The target was the copper chaperone PCu(A)C from Neisseriaceae.

Target sequence: MKLKQIVILSGLLLAAAAQAEVRASQAWARFTVPGMNSGGVFMQLENGSPADALIGGSSPVAESVEIHEHVMAGGNMRMQAMPQGLPLPTNTRTELKPGSYHVMLIGLKQPLTAGSRFPLTLKFRHAPEQTVQVEVKSPSDEAGGGQHHHHHHHTH

Starting minibinder sequence: GDEEEREMVRKQFQRKFKELKKALERYKKNGKKKEDEKEVRKLLKELEPIVIMMDDEEEIDDFYKVFMEFENL

Predicted structure:
């Protein structure tokens, strides 16, 4: 009896440990042109571990990386650094998108070329560092085309 | 809500982008004086964070074209 209970507990502990993490996915950046000094990176963050925070990062493409939020100041929308990081509550999904939160690349060493990829290392308050590949969106993905939703006539 | 914030950013961009285009025309017409160059660079620097907050791909492309025109002068 006691030996079977020990085996069961060991098996459960191993399974639980395999699922506790922060996961970044769908990382993308807007392309830039020569002479621009800054870029924005967007992604999904899923936290299946205890409460954490995205506190920073690094990339070979930039001098520094900051976490920014979008705030109202003086009747205008502005970006503001989050020096304490972006909170990641337990069992949540946090979206970094244009107009909300983003990873700011400061001091770009080269333009972010459409269709290219670059590494970004994410730093968390508690979770281990995670390196993701960031996809730089092409002009056809960012430039509006004939992809308008002209099908409103059938929603009625 | 979210749509109101997006429209506010869009209006903020349009006001500043109009200023940038006027400053670039002065720079070109006045013989590329240093005073005019500083004004163009100031406006470009002010617009970069606004463009990052936007989601209007056509207006972002318009900004990039003006930025590249200036850099090639």

All structures and binding effects described here were predicted by computer rather than measured.

## Candidate 1

The binder mutation p.Ile52Met made no appreciable difference to predicted binding. Ile52, in the second helix, lay against target Ser38, Gly39, Met79, His102 and Met104, and methionine covered nearly the same patch, exchanging Ser38 for Gly40. The site apparently accepted either hydrophobic side chain. The starting design remained the template, the best design so far.

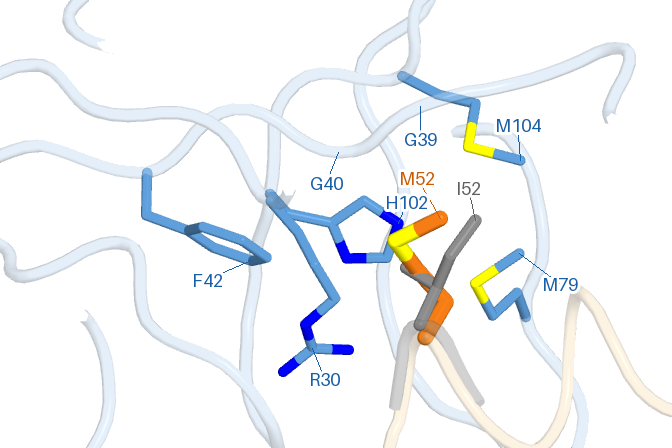
Position 52 in p.Ile52Met is shown with the old side chain in gray, the new one in orange, and target residues including Met79, His102 and Met104 in blue. Throughout, dashed lines are the polar contacts of just the one model drawn; the text follows the consensus of the predictions, so the two can differ.

## Candidate 2

The pair p.Ile60Tyr/p.Glu71His came out level with the template and was not kept. In the third helix, Tyr60 retained isoleucine's contact with target Arg30 and added a hydrogen bond to the target's Phe31 backbone, while His71 rested against target Pro34, which glutamate had only grazed. The binder shifted, however, and its Tyr64 lost its own bond to Phe31, so gains and losses may have cancelled.

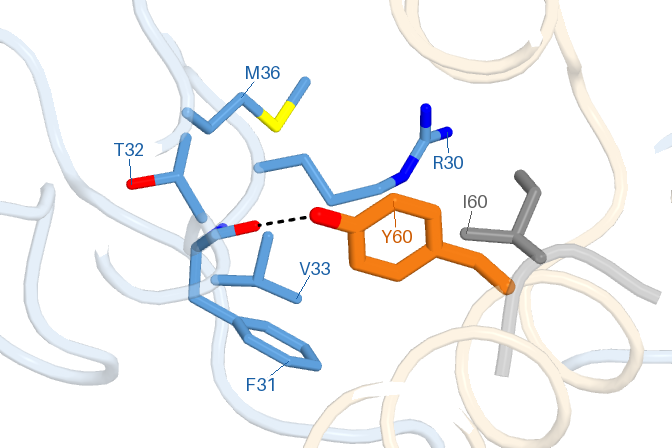
The p.Ile60Tyr site is shown with target Arg30, Phe31 and Met36.

## Candidate 3

With p.Glu57Arg/p.Glu59Tyr, the design came out ahead in the prediction and became the template. Both positions lay in the third helix. Glu57 had contacted target Ala143, whereas Arg57 only brushed target Pro139, and neither residue at 59 made lasting contact. Elsewhere, binder Glu48 gained a hydrogen bond to target Ser38, and the binder's Val51 backbone gained one to target Arg30. Removing two negative charges may have suited the acidic target stretch around Asp141 and Glu142, but neither mutation was tested alone.

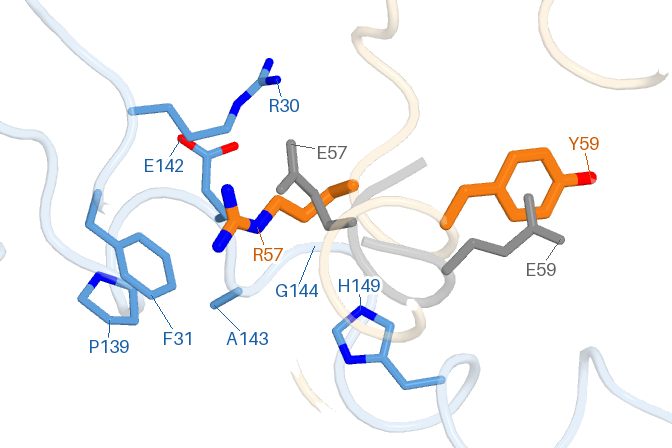
The p.Glu57Arg/p.Glu59Tyr sites are shown with target Pro139, Glu142 and Ala143.

## Candidate 4

The mutation p.Pro49Lys was computed to be favorable and was carried forward. Lysine, like proline, lay against target Met79, which its long aliphatic stem could cover. Binder Ile52 gained contact with Met79 and left target Ser38, while binder Met53 left Met79. These small exchanges did not clearly explain the gain, although replacing proline, which lacks a backbone NH, may have steadied the second helix.

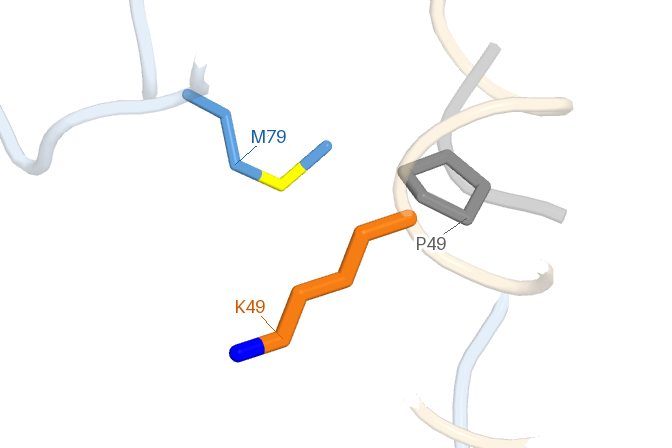
The p.Pro49Lys site is shown with target Met79.

## Candidate 5

Predicted binding was about the same with p.Met68Glu, and the template stood. Met68, late in the third helix, touched target Val33 and Pro34, whereas glutamate touched only Val33. Tolerance of a charge suggested that this position lay at the edge of the hydrophobic contact.

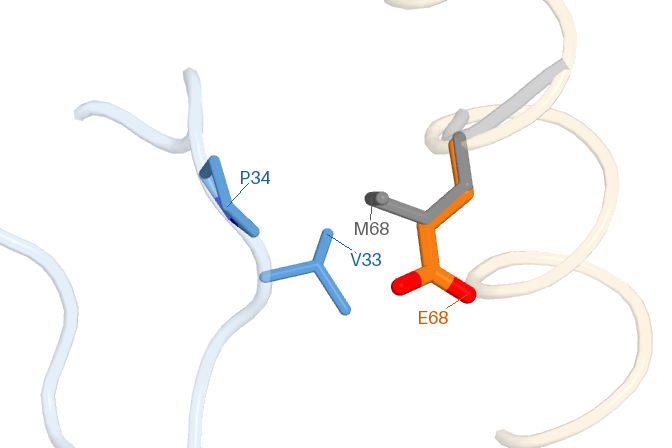
The p.Met68Glu site is shown with target Val33 and Pro34.

## Candidate 6

The mutation p.Val9Leu was computed to be neutral and was not retained. Both side chains reached from the first helix to target Met77, and binder Met53 regained contact with target Met79. Valine apparently already supplied enough nonpolar surface.

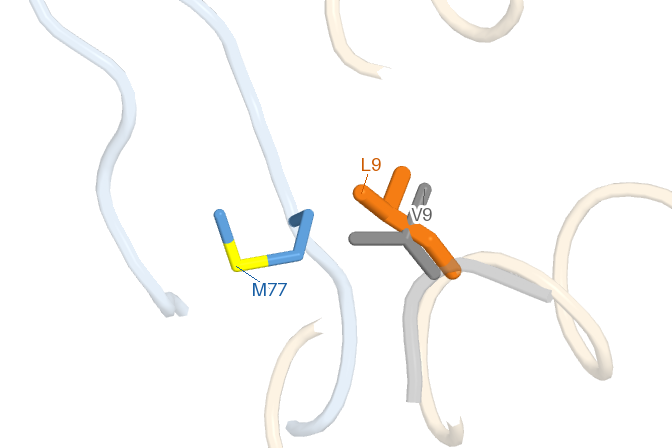
The p.Val9Leu site is shown with target Met77.

## Candidate 7

The pair p.Glu48Pro/p.Val51Leu came out far behind in the prediction. Glu48, in the second helix, had hydrogen-bonded to target Ser38 and to the backbone of Asn37 and Ser38. Proline could make none of these bonds and kept only the contact with target Met36. Leu51 also met Met36, but the backbone bond from position 51 to target Arg30 disappeared. The binder shifted, its Tyr64 lost the bond to target Phe31, and both Tyr64 and Phe67 left Met36. The lost polar anchors probably mattered, though the two mutations' effects could not be separated.

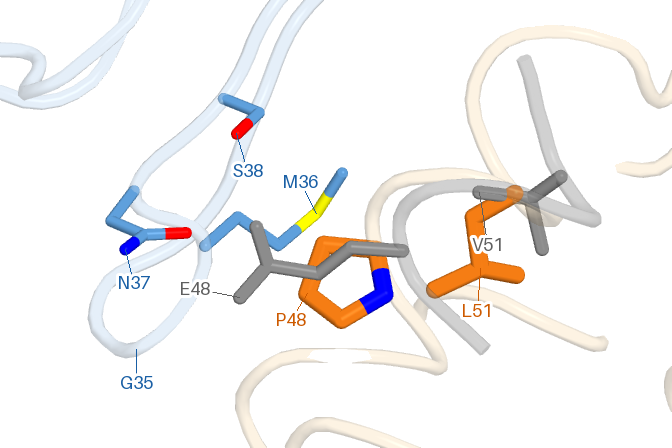
The p.Glu48Pro/p.Val51Leu sites are shown with target Met36, Asn37 and Ser38.

## Candidate 8

The mutation p.Ile60Trp was computed to be unfavorable. Tryptophan lay against target Arg30, as isoleucine had, but the hydrogen bond between Arg30 and the binder's Val51 backbone was lost. The new ring may have disturbed the placement of that arginine.

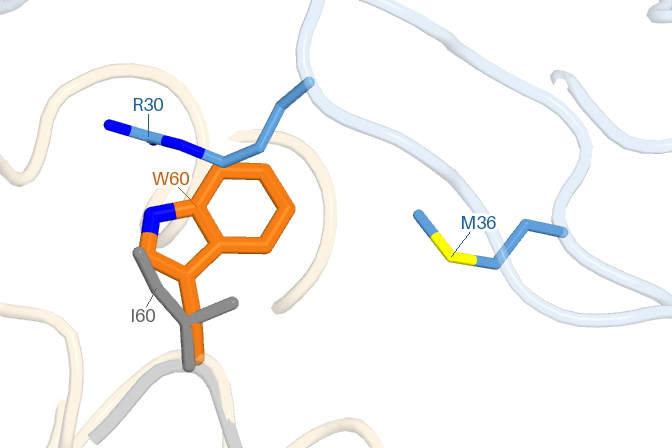
The p.Ile60Trp site is shown with target Arg30 and Met36.

## Candidate 9

With p.Ile60Leu, the design fell far behind the template in the prediction. Leucine reached target Phe31 and Met36 as well as Arg30, but the binder shifted, and its Glu48, Val51 and Tyr64 lost hydrogen bonds to target Ser38, Arg30 and Phe31, respectively. Since leucine matches isoleucine in size, shape probably mattered more than bulk. Tyrosine, tolerated in a paired mutation on an earlier template, had also shifted the binder but supplied its own bond to Phe31.

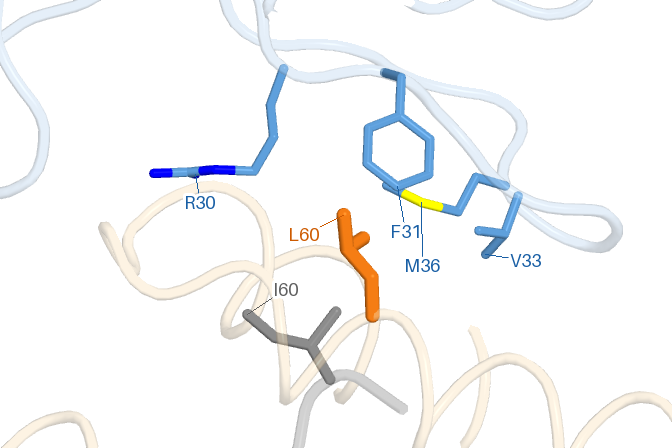
The p.Ile60Leu site is shown with target Arg30, Phe31 and Met36.

## Candidate 10

The mutation p.Met68Gln left the prediction essentially unchanged and was set aside. Like glutamate, glutamine kept target Val33 and gave up Pro34, again suggesting that methionine's contact with the proline contributed little.

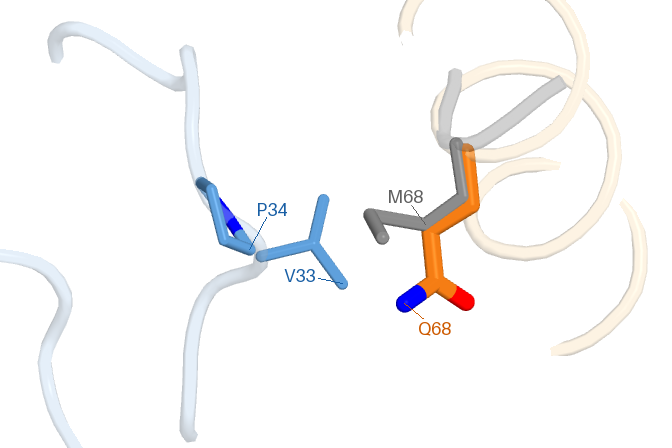
The p.Met68Gln site is shown with target Val33 and Pro34.

## Candidate 11

The pair p.Lys11Arg/p.Phe67Val came out neither ahead nor behind, so the template was kept. Position 11, in the first helix, made no persistent contact with either residue. In the third helix, Val67 preserved phenylalanine's contacts with target Val33 and Gly35 but no longer reached Met36. Binder Glu71 settled against target Pro34 and Gly35, possibly compensating for the smaller side chain.

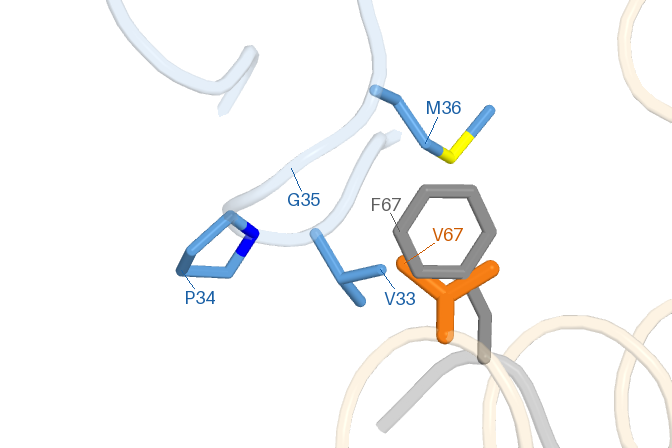
The p.Phe67Val site is shown with target Val33, Pro34, Gly35 and Met36.

## Candidate 12

The design carrying p.Met54Glu came out behind in the prediction. This residue, in the loop between the second and third helices, kept its backbone hydrogen bond to target Arg30, so the contacts did not explain the decline. An extra charge beside the binder's Asp55 and Asp56 may have unsettled the loop.

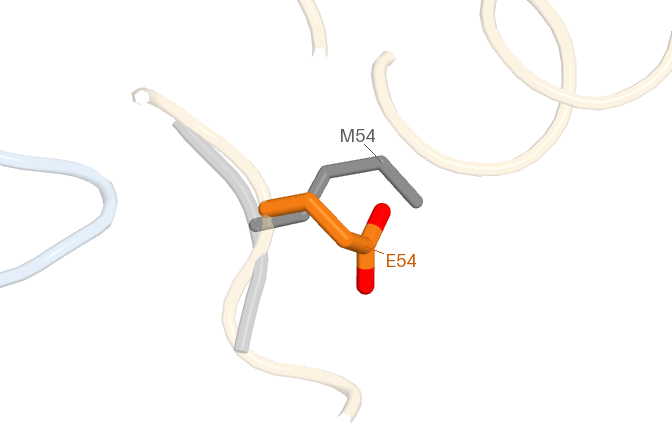
The p.Met54Glu site is shown, with no target residue near enough to be drawn.

## Candidate 13

No real change was computed for p.Lys33Ala, which was not adopted. Neither lysine nor alanine in this binder loop engaged the target, consistent with a position outside the interface.

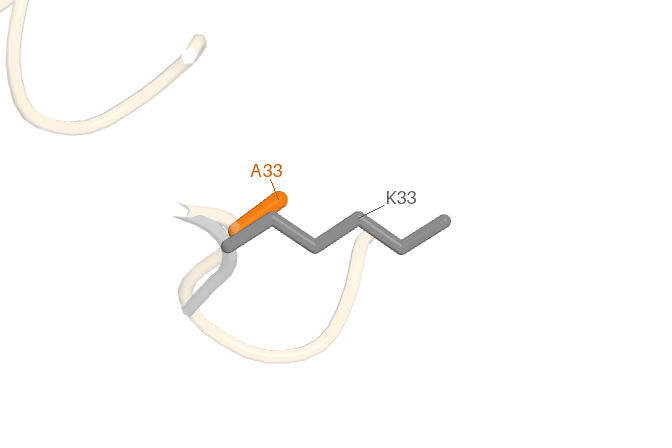
The p.Lys33Ala site is shown, with no target residue within drawing range.

## Candidate 14

The prediction for p.Gly1Met/p.Asp56Glu was on a par with the template, which stayed in place. At the binder's N terminus, glycine had scarcely reached target Gly99, whereas methionine lay against Gly99 and His70. Binder Glu5 also gained contact with target Met72, while loop position 56 remained without a stable partner. Contacts from a probably mobile chain end may have been worth little.

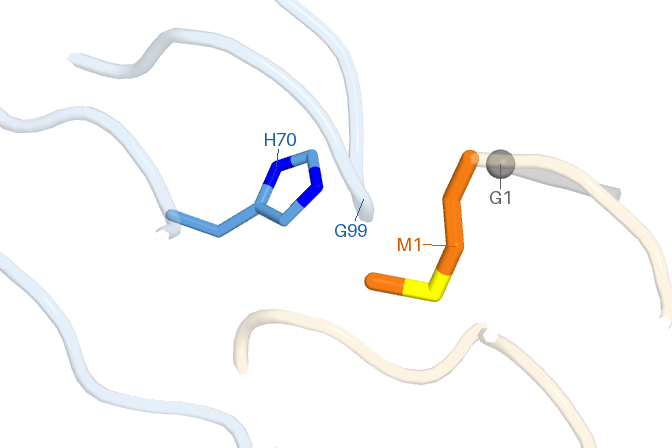
The p.Gly1Met site is shown with target His70 and Gly99.

## Candidate 15

For p.Gln12Ile, the computed effect was unfavorable. Gln12, in the first helix, had rested on target Asn76 and hydrogen-bonded to the target's Met77 backbone. Isoleucine touched both residues but had no polar group to make that bond, and binder Arg15 also lost its bond to Asn76. Added nonpolar contact, including binder Ile50 against Met77, apparently did not replace these interactions.

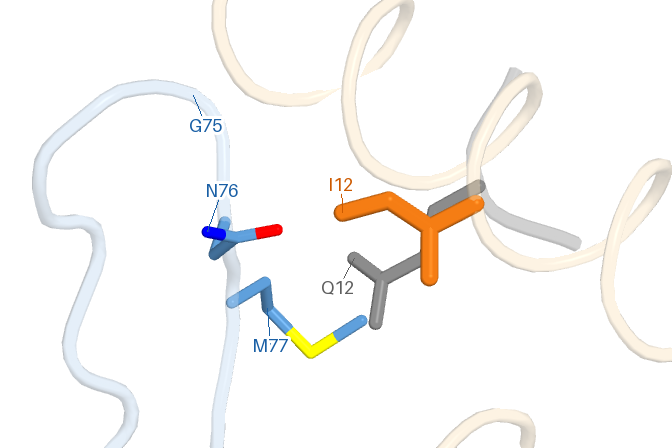
The p.Gln12Ile site is shown with target Gly75, Asn76 and Met77.

## Candidate 16

The pair p.Gln12Glu/p.Met68Tyr came out behind the template in the prediction. Glu12 only skimmed target Asn76, and the bonds from position 12 to target Met77 and from binder Arg15 to Asn76 were again lost. Glutamate resembles glutamine in shape but lacks its hydrogen-bond donor. Tyr68 kept only target Val33, as the neutral variants there had, making position 12 the likelier cause, though this was not isolated.

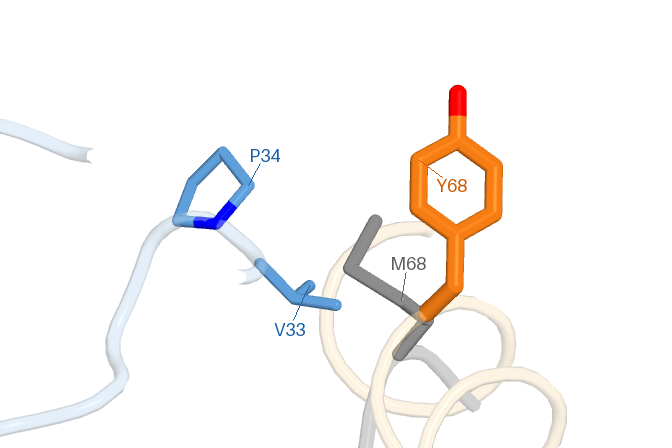
The p.Met68Tyr site is shown with target Val33 and Pro34.

## Candidate 17

Together, p.Met8Asn/p.Met53Tyr were computed to be neutral and were not carried forward. Asn8, in the first helix, gave up most of methionine's contact with target Met72. Tyr53, at the end of the second helix, kept target His70 and Met77 and the backbone bond to Gly99, trading contact with Arg78 for packing against Gly99. Binder Glu5 and Val9 moved onto Met72, and Glu5 bonded to His70, perhaps offsetting the loss at position 8.

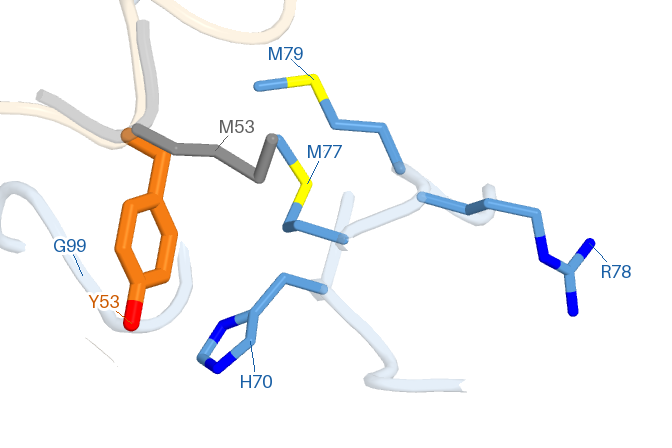
The p.Met53Tyr site is shown with target His70, Met77, Arg78 and Gly99.

## Candidate 18

The mutation p.Phe67Lys put the design behind in the prediction. Phenylalanine had covered target Val33, Gly35 and Met36, whereas lysine made only glancing contact with Gly35. Binder Glu48 lost its bonds to target Asn37 and Ser38, and binder Glu58 came close to the like-charged target Asp141. Together with the tolerance of valine, this suggested that the target loop needed a nonpolar partner, though not necessarily an aromatic one.

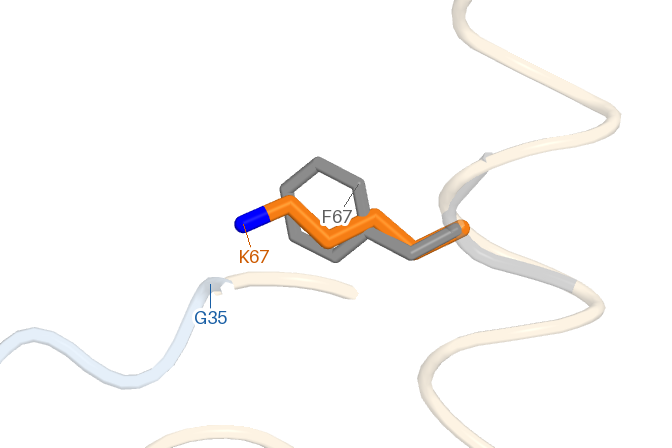
The p.Phe67Lys site is shown with target Gly35, with the old binder laid onto the new pose.

## Candidate 19

With p.Met8Glu, the prediction held steady and the template was retained. Glutamate lay against target Met72 as methionine had, presumably through its aliphatic stem, so a fully hydrophobic side chain appeared unnecessary.

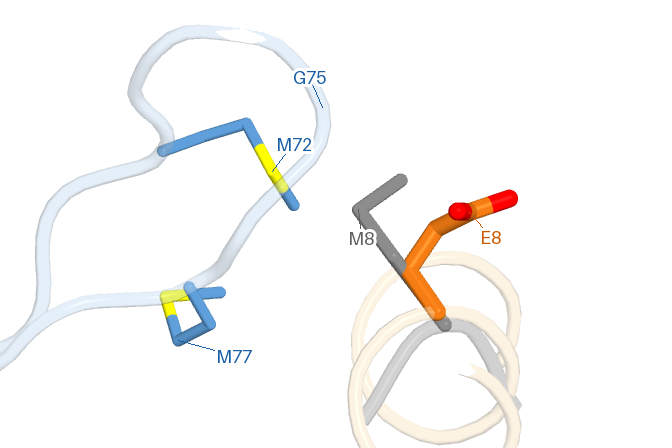
The p.Met8Glu site is shown with target Met72, Gly75 and Met77.

## Final design

The best design was candidate 4, carrying p.Pro49Lys/p.Glu57Arg/p.Glu59Tyr. It came out far ahead of the starting design in the prediction, with a confidently modelled interface.

Final sequence: GDEEEREMVRKQFQRKFKELKKALERYKKNGKKKEDEKEVRKLLKELEKIVIMMDDREYIDDFYKVFMEFENL

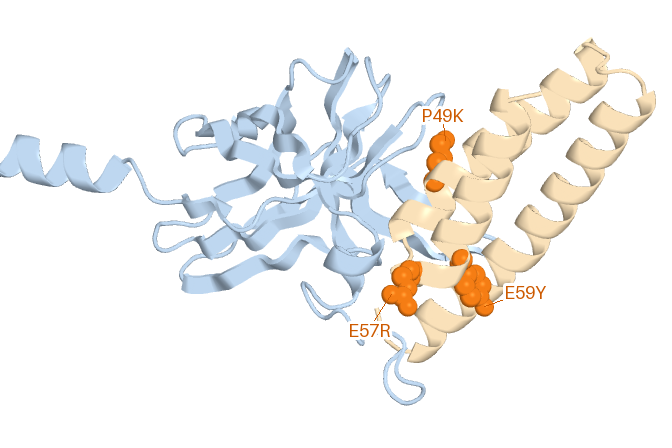
The final complex is shown with the target in pale blue, the binder in pale orange, and side chains that differ from the start as orange spheres.

## What the predictions favored

The predictions favored nonpolar packing on the target's methionine-rich surface, held in register by hydrogen bonds. Binder Val9, Ile52 and Met53 covered target Met77, Met79, Met104 and the neighboring histidines, and other hydrophobic or aromatic side chains were tolerated there. Position 67 suited a nonpolar residue against the target's Val33 to Met36 loop. At position 60, beside target Arg30, isoleucine was preferred to leucine or tryptophan.

The polar anchors were binder Gln12 and Arg15 at target Met77 and Asn76, Glu48 at target Asn37 and Ser38, Tyr64 at target Phe31, and the backbone of binder residues 51 and 54 at target Arg30. Lysine was favored over proline at 49, and Arg57 with Tyr59 over two glutamates, while positions 8 and 68 accepted polar or charged residues.

The predictions argued against isoleucine or glutamate at 12, glutamate at 54, lysine at 67, and Pro48 combined with Leu51. Extra packing generally did not pay when it came at the cost of the anchoring hydrogen bonds.